# Nanobody variants against a cupin domain-containing protein

Target, a cupin domain-containing protein: MSTLPNTSQTPAGTKRGPAENFNGTAWVTMLAAANPTDCTVGDVTFEPGARNNWHSHPAGQLLVVTAGLGYYQEKGQPARQLRAGDAVSIAPGVVHWHGAAPDSLFTHLAINPNVSQGVADWLEPVTDEEYRAAQA

Starting nanobody, numbered sequentially along its chain: QVQLQESGGGLVQPGGSLRLSCAASGFTFSNFAMYWVRQAPEKGLEWVSTILPDGIDKYYKDSVKGRFTVSRDNAKNTLYLQMNSLKPEDAAQYYCARTDIDDEYLFYRGQGTQVTVSS

Folding the sequences together gives this model.
């Protein structure tokens, strides 16, 4: 967790994902900022058992899995297991979560297009019950 | 530059009410989802509520549903949190927040406002 000033300052290198958006530990490295393409790229590694909150992207997102084993779930749909080489195209406004399997790291790129139209809308945490259900 | 300033905290007894405000400047307030988060002593930041830009879609942590109401006045660039039926577990420093455009995992927050619930 970092204390943010009222300026848009992004730390270089890798940081821990903020506690309000994650259950468990995730490590975030921002690889590309919005200027000049209006597209950001983040590299995110979830430690075993960790996941982010339910959230959506107003302009959509591409996830590209680079290592490990994890889950992706859209609200109201069954969870999908993901592994290195898998990709998910997430439509604008679709509420979803993703994170690592209980005994594996899970690493993916997050590619957010058109971020000037909205970056992310973060919602409630994924409960332990919801997370366990994804493993079924 | 993004500026957020929370106010309205204080000391209340269990069952009491407070209304928090967050004055926003330095950005087009009506274009952004806004968040309330809180931090109790020796705990990390905890998500409390989200309100989408139009002020219609609202989301709450389960433990505050029915007791807290988030709202916004886009004409006044102000975010609100009405807190009713306060409990000792609601005591925390409360922050309003907005995401950074370059990093979805980075939030702008104000200095916060303290809510204390005496028992």
């Amino acid at each position: 967790m970092s204390t943010l000033p009222n300026t848009s300052q992004t730390p270089a290198g890798t940081k821990r994902g903020p506690a309000e958006n994650f259950n468990g530990t995730a490590w975030v490295t921002m690889l590309a900022a919005a200027n000049p393409t209006d597209c950001t790229v983040g590299d995110v590694t979830f430690e075993p058992g960790a996941r982010n909150n339910w959230h959506s992207h107003p302009a959509g997102q591409l996830l590209v899995v680079t290592a490990g084993l994890g889950y992706y779930q859209e609200k109201g749909q069954p969870a999908r297991q993901l592994r290195a080489g898998d990709a998910v195209s997430i439509a604008p406004g679709v509420v979803h979560w993703h994170g690592a399997a209980p005994d594996s790291l899970f690493t993916h790129l997050a590619i957010n297009p058109n971020v000037s139209q909205g970056v992310a809308d973060w919602l409630e945490p994924v409960t332990d019950e919801e997370y366990r259900a994804a493993q079924a | 530059q993004v500026q957020l300033q929370e106010s309205g905290g204080g000391l209340v007894q269990p069952g009491g009410s407070l209304r928090l405000s967050c004055a926003a400047s330095g950005f087009t307030f009506s274009n952004f989802a806004m968040y309330w988060v809180r931090q109790a002593p020796e705990k990390g930041l905890e998500w409390v509520s989200t309100i989408l830009p139009d002020g219609i879609d609202k989301y709450y942590k389960d433990s505050v549903k029915g007791r807290f109401t988030v709202s916004r006045d886009n004409a006044k660039n102000t975010l609100y949190l009405q807190m009713n039926s306060l409990k000792p577990e609601d005591a925390a420093q409360y922050y309003c927040a907005r995401t950074d455009i370059d990093d979805e995992y980075l939030f702008y927050r104000g200095q916060g406002t303290q809510v204390t619930v005496s028992s």

All structures, and all effects of mutations on binding, are computed rather than measured.

## 1. Y105→W and F107→D

With Y105→W and F107→D in CDR3, the nanobody is predicted to bind far worse, so the starting design remains the parent. W105 keeps the tyrosine's contacts with target P18, F22 and V28 but loses W122. D107 gains a salt bridge to target K15, yet the pose shifts and binder E104 loses its hydrogen bond to target N112. The larger indole may fit poorly, although either mutation could be responsible.

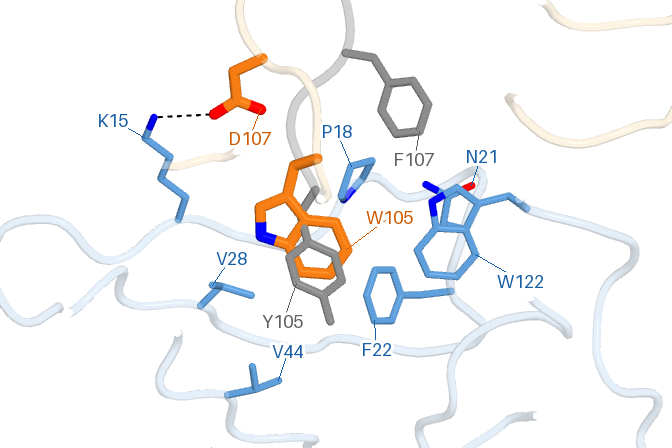
Y105→W and F107→D near target K15, F22 and W122, with old side chains gray, new ones orange and target residues blue. Each close-up shows one of several predicted models, with close polar atoms joined by dashes; the discussion ignores those that don't recur across predictions.

## 2. Y59→W and Y108→T

Predicted binding is far worse for Y59→W in CDR2 with Y108→T in CDR3, and the parent is kept. W59 reaches target L123, where the tyrosine has no stable contact, while T108 gives up a marginal contact with target P5. The nanobody also shifts, but these small contact changes do not explain so large a loss.

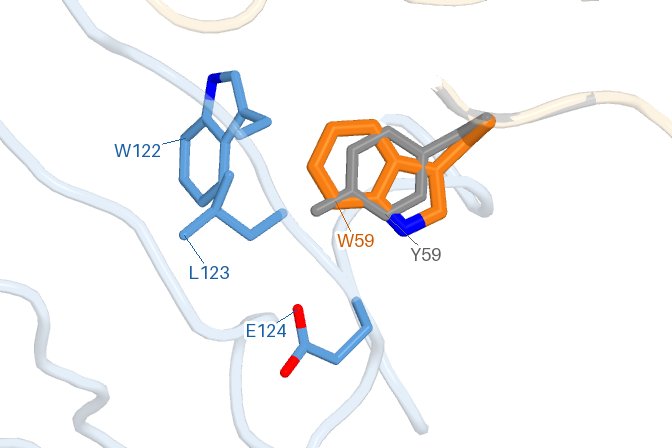
Y59→W beside target W122, L123 and E124, with the parent superimposed on the new pose.

## 3. A33→S and D57→S

The variant carrying A33→S in CDR1 and D57→S in CDR2 is predicted to bind better and becomes the parent. S33 forms a hydrogen bond to target D121 that an alanine side chain cannot make, whereas neither residue at 57 engages the target consistently. As the pose adjusts, binder Y105 trades target P18 for M30. The new hydrogen bond is a plausible source of the gain, though its effect is not isolated.

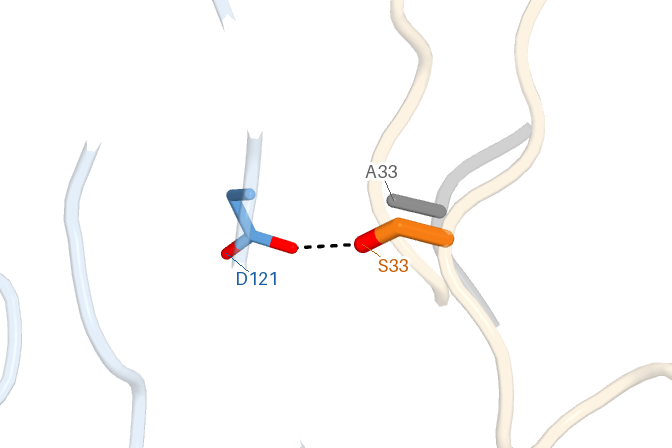
A33→S beside target D121.

## 4. D100→S and F107→L

Two CDR3 mutations, D100→S and F107→L, give better predicted binding, and both are carried forward. Position 100 only grazes target V119 before and after. In the parent's pose, F107 lies against target P18, N21 and W122, while the smaller L107 rests on E20. Leucine may fit more easily here, or removing a carboxylate near a nonpolar residue may help.

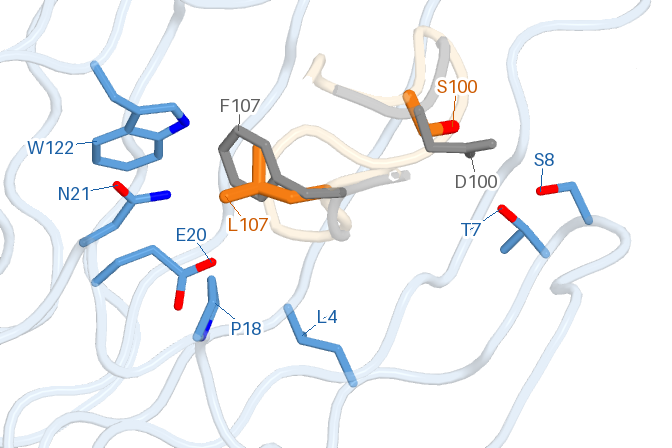
F107→L and D100→S, with target residues including P18, E20, N21 and W122.

## 5. L52→Y and Y105→M

Combining L52→Y in CDR2 with Y105→M in CDR3 yields a variant predicted to bind far worse, and it is set aside. In the parent, L52 contacts target D121, and Y105 sits in a hydrophobic patch formed by target F22, V28, M30, V44 and W122. The variant cannot be placed reliably on the target, so its contacts are unknown. Extra bulk at 52 and loss of the ring at 105 are both possible causes.

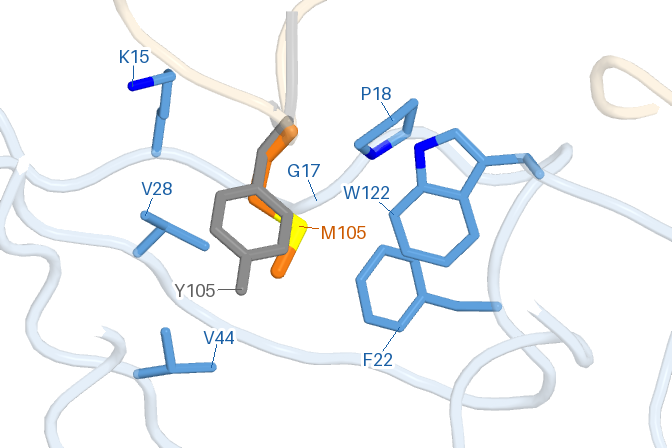
Y105→M, shown with target P18, F22, V28, V44 and W122.

## 6. T50→V and L106→F

T50→V in CDR2 and L106→F in CDR3 make predicted binding worse, leaving the parent unchanged. Valine preserves threonine's contact with target L123 but has no hydroxyl to bond to the W122 backbone. F106 only brushes target K15 and P18. Binder Y35 also loses its hydrogen bond to the target A120 backbone. New contacts from framework W47 to target E20, W122 and L123 apparently fail to compensate.

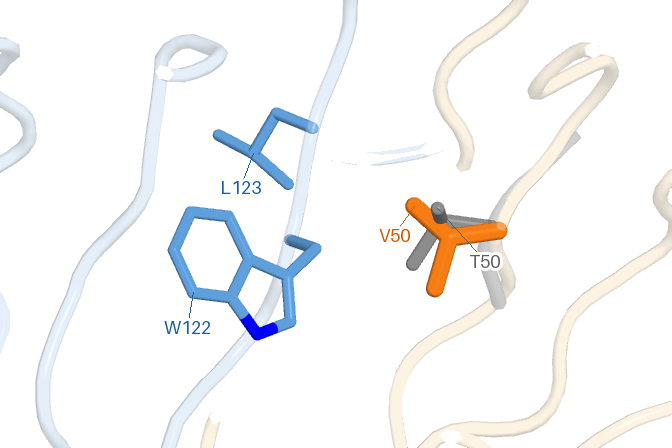
T50→V beside target W122 and L123.

## 7. P53→K and T99→I

With P53→K in CDR2 and T99→I in CDR3, the nanobody is predicted to bind better, and this variant is the new parent. T99 only skims target V119, A120 and W122, whereas the larger, nonpolar I99 settles against V119 and A120. K53 adds a faint contact with target Q117, and binder W47 gains one with target E20. Closer hydrophobic packing at 99 seems the likeliest contributor.

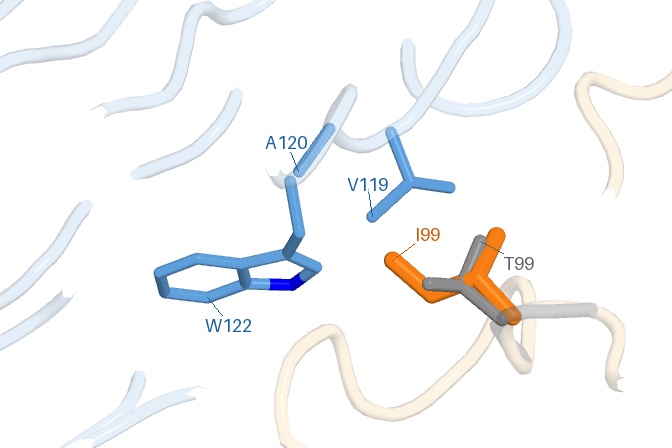
T99→I beside target V119, A120 and W122.

## 8. S33→A and E104→P

S33→A in CDR1 with E104→P in CDR3 is predicted to bind worse and is not retained. A33 cannot hydrogen-bond to target D121. P104 keeps the backbone hydrogen bond to target W122 and meets M30 and V119, but loses the glutamate's bonds to Q61 and N112. The added nonpolar contact appears a poor exchange for the polar interactions lost at both sites.

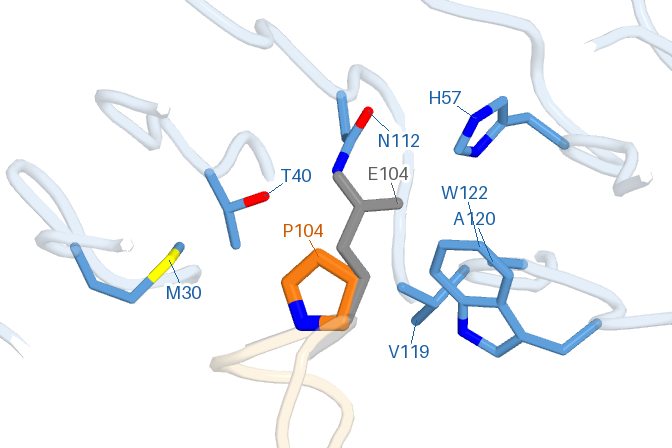
E104→P among target M30, N112, V119 and W122.

## 9. S33→T and I99→L

Predicted binding is about the same after S33→T in CDR1 and I99→L in CDR3, so the parent stands. T33 keeps the hydrogen bond to target D121 and adds some packing against it. L99 covers target V119 and A120, as isoleucine does, and also reaches W122. Both sites seem to tolerate a change of shape that preserves their chemistry.

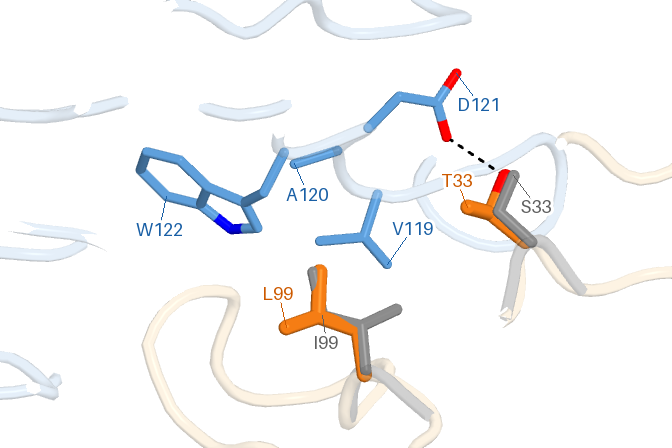
I99→L and S33→T beside target V119, A120, D121 and W122.

## 10. Y59→I and Y105→N

The variant with Y59→I in CDR2 and Y105→N in CDR3 is predicted to bind far worse and is dropped. Y59 contacts target L123 in the current parent, and I59 does too. N105, however, touches only target P18 and F22, losing V28, M30, V44, W122 and a backbone hydrogen bond to K15. The pose shifts, and framework V37 and W47 lose contacts. A small polar amide probably cannot cover the hydrophobic patch.

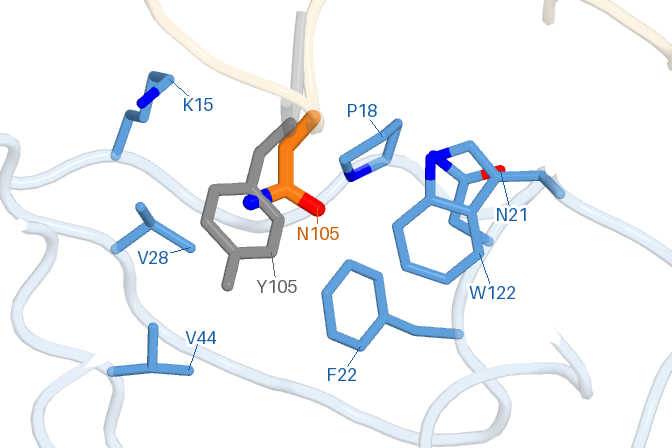
Y105→N near target K15, P18, F22, V28, V44 and W122.

## 11. I101→M and D103→R

Far worse binding is predicted for the CDR3 pair I101→M and D103→R, and neither is kept. Position 101 leaves the nonpolar target residues V115 and V119 for S116. R103 still contacts target M30, but replaces the salt bridge to K15 with a positive charge close to that lysine. Binder D102 also loses its hydrogen bond to the target A34 backbone. Charge repulsion and poorer packing may both contribute.

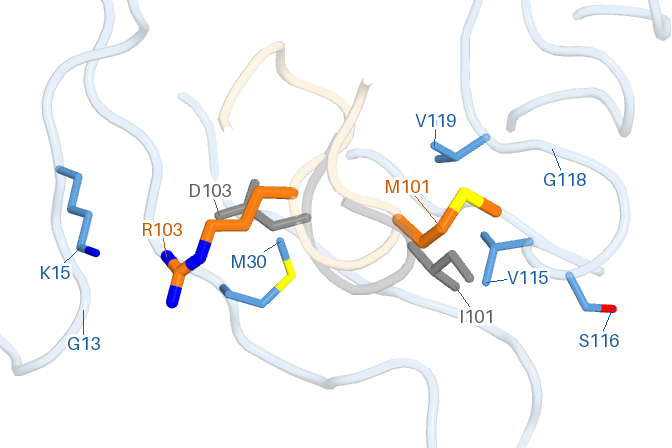
I101→M and D103→R with target K15, M30, V115, S116 and V119.

## 12. E104→D and Y105→F

E104→D and Y105→F, both in CDR3, produce a variant predicted to bind far worse, so the parent is retained. The shorter D104 bonds to target N112 and touches V119, but loses the bonds to Q61 and W122. F105 keeps target F22, V28 and V44 and adds G17 and P18, while losing M30, W122 and the backbone bond to K15. Charge and aromaticity are preserved, which suggests that glutamate's reach, tyrosine's hydroxyl or both matter.

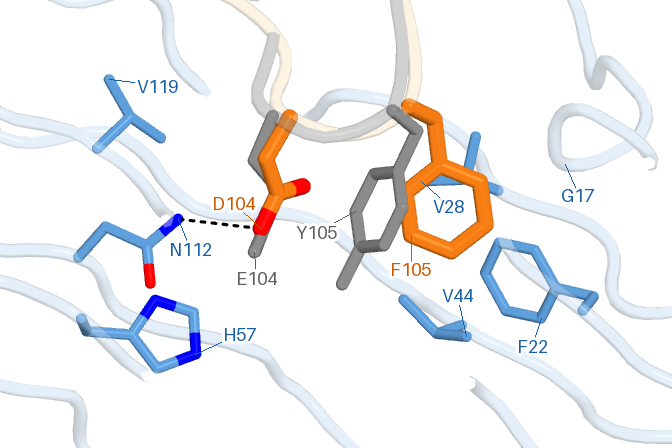
Y105→F and E104→D with target G17, F22, V28, V44, N112 and V119.

## 13. Y59→V and Y105→E

After Y59→V in CDR2 and Y105→E in CDR3, the nanobody is predicted to bind far worse, and the parent stays. V59 maintains contact with target L123 and adds E124. E105 still lies against target F22, V28 and W122 but loses M30, V44 and the backbone bond to K15. Binder E104 meanwhile switches a hydrogen bond from target Q61 to H57. Placing a carboxylate against nonpolar side chains is probably costly.

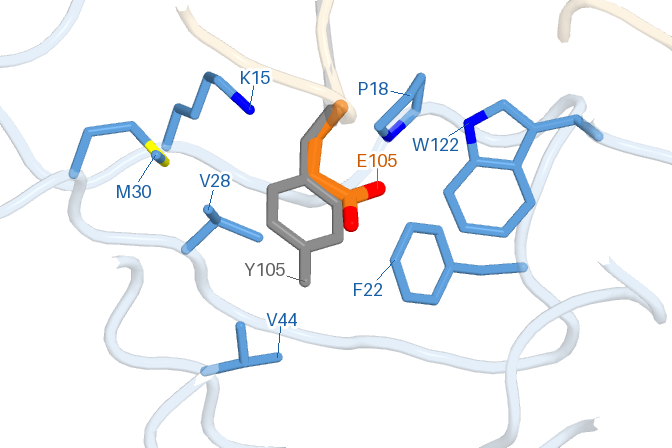
Y105→E among target F22, V28, M30, V44 and W122.

## 14. I99→T and L106→E

The CDR3 mutations I99→T and L106→E lead to worse predicted binding and are not carried forward. T99 makes only glancing contact with target V119, A120 and W122, giving up isoleucine's close packing. E106, like leucine, just brushes target K15 and forms no salt bridge. Hydrogen bonds gained elsewhere, to target Q117 and H57, do not rescue the variant. As in variant 7, the result is consistent with a preference for a larger nonpolar residue at 99.

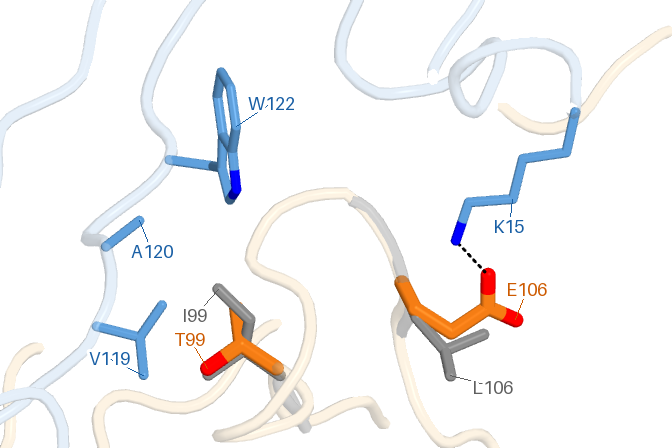
I99→T and L106→E with target K15, V119, A120 and W122.

## 15. S33→A and I101→L

Pairing S33→A in CDR1 with I101→L in CDR3 gives a variant predicted to bind worse, and the parent is unchanged. A33 again loses the hydrogen bond to target D121, while L101 keeps target V119 but no longer reaches V115. Either loss could matter, although variants 3, 8 and 9 also fit a benefit from a hydroxyl at 33.

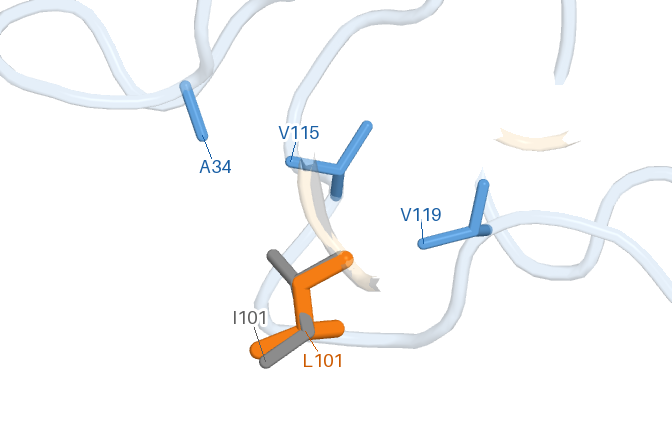
I101→L beside target A34, V115 and V119.

## 16. D103→V and Y105→M

Binding is predicted to be far worse with D103→V and Y105→M in CDR3, so neither is adopted. V103 retains contact with target M30 but cannot form the salt bridge to K15. M105 meets only target P18 and V28, losing most of the hydrophobic patch and the backbone bond to K15. A flexible chain seems a poor substitute for the tyrosine ring, though the lost charge pair may share responsibility.

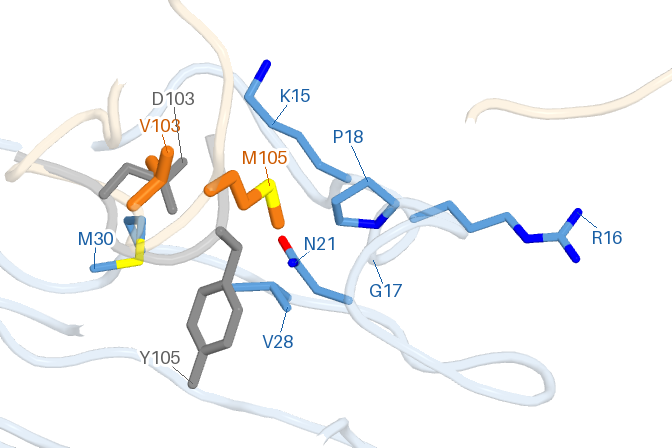
Y105→M and D103→V with target K15, P18, V28 and M30.

## Best design and interface preferences

Variant 7 is the best design overall and is predicted to bind far better than the start. It carries A33→S, P53→K, D57→S, T99→I, D100→S and F107→L.

Final sequence: QVQLQESGGGLVQPGGSLRLSCAASGFTFSNFSMYWVRQAPEKGLEWVSTILKDGISKYYKDSVKGRFTVSRDNAKNTLYLQMNSLKPEDAAQYYCARISIDDEYLLYRGQGTQVTVSS

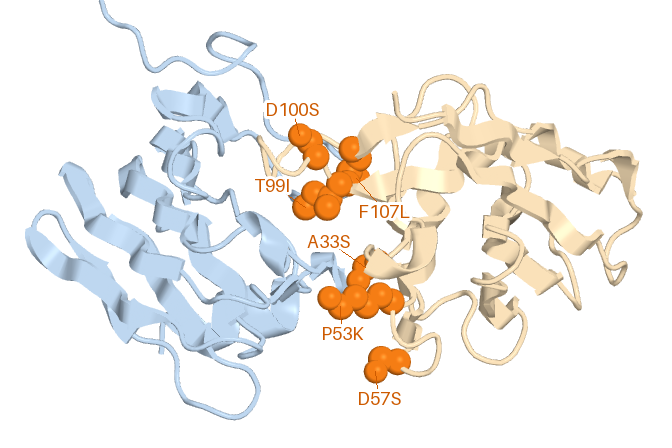
The final complex, with the target pale blue, the nanobody pale orange and side chains that differ from the start as orange spheres.

Because every variant pairs two mutations, preferences at single positions are inferences. The predictions favor an interface centered on CDR3, with tyrosine at 105 covering target F22, V28, M30, V44 and W122. Beside it, they favor glutamate at 104 to reach target Q61 and N112, and aspartate at 103 to pair with target K15. Branched nonpolar residues suit target V115, V119 and A120, with isoleucine or leucine at binder position 99 and isoleucine at 101. Leucine at 107 is accommodated against target E20.

Outside CDR3, the predictions favor small hydroxyl-bearing residues: serine or threonine at 33 for target D121, and threonine at 50 for the target W122 backbone. Binder Y35, W47, L52 and Y59 line the target stretch from A120 to P125, while framework V37 and L45 meet target E20.

The changes the predictions disfavor are replacing binder Y105, even with another aromatic residue, removing or reversing the charge at 103, shortening E104, stripping the hydroxyl from 33 or 50, and placing a small polar residue at 99.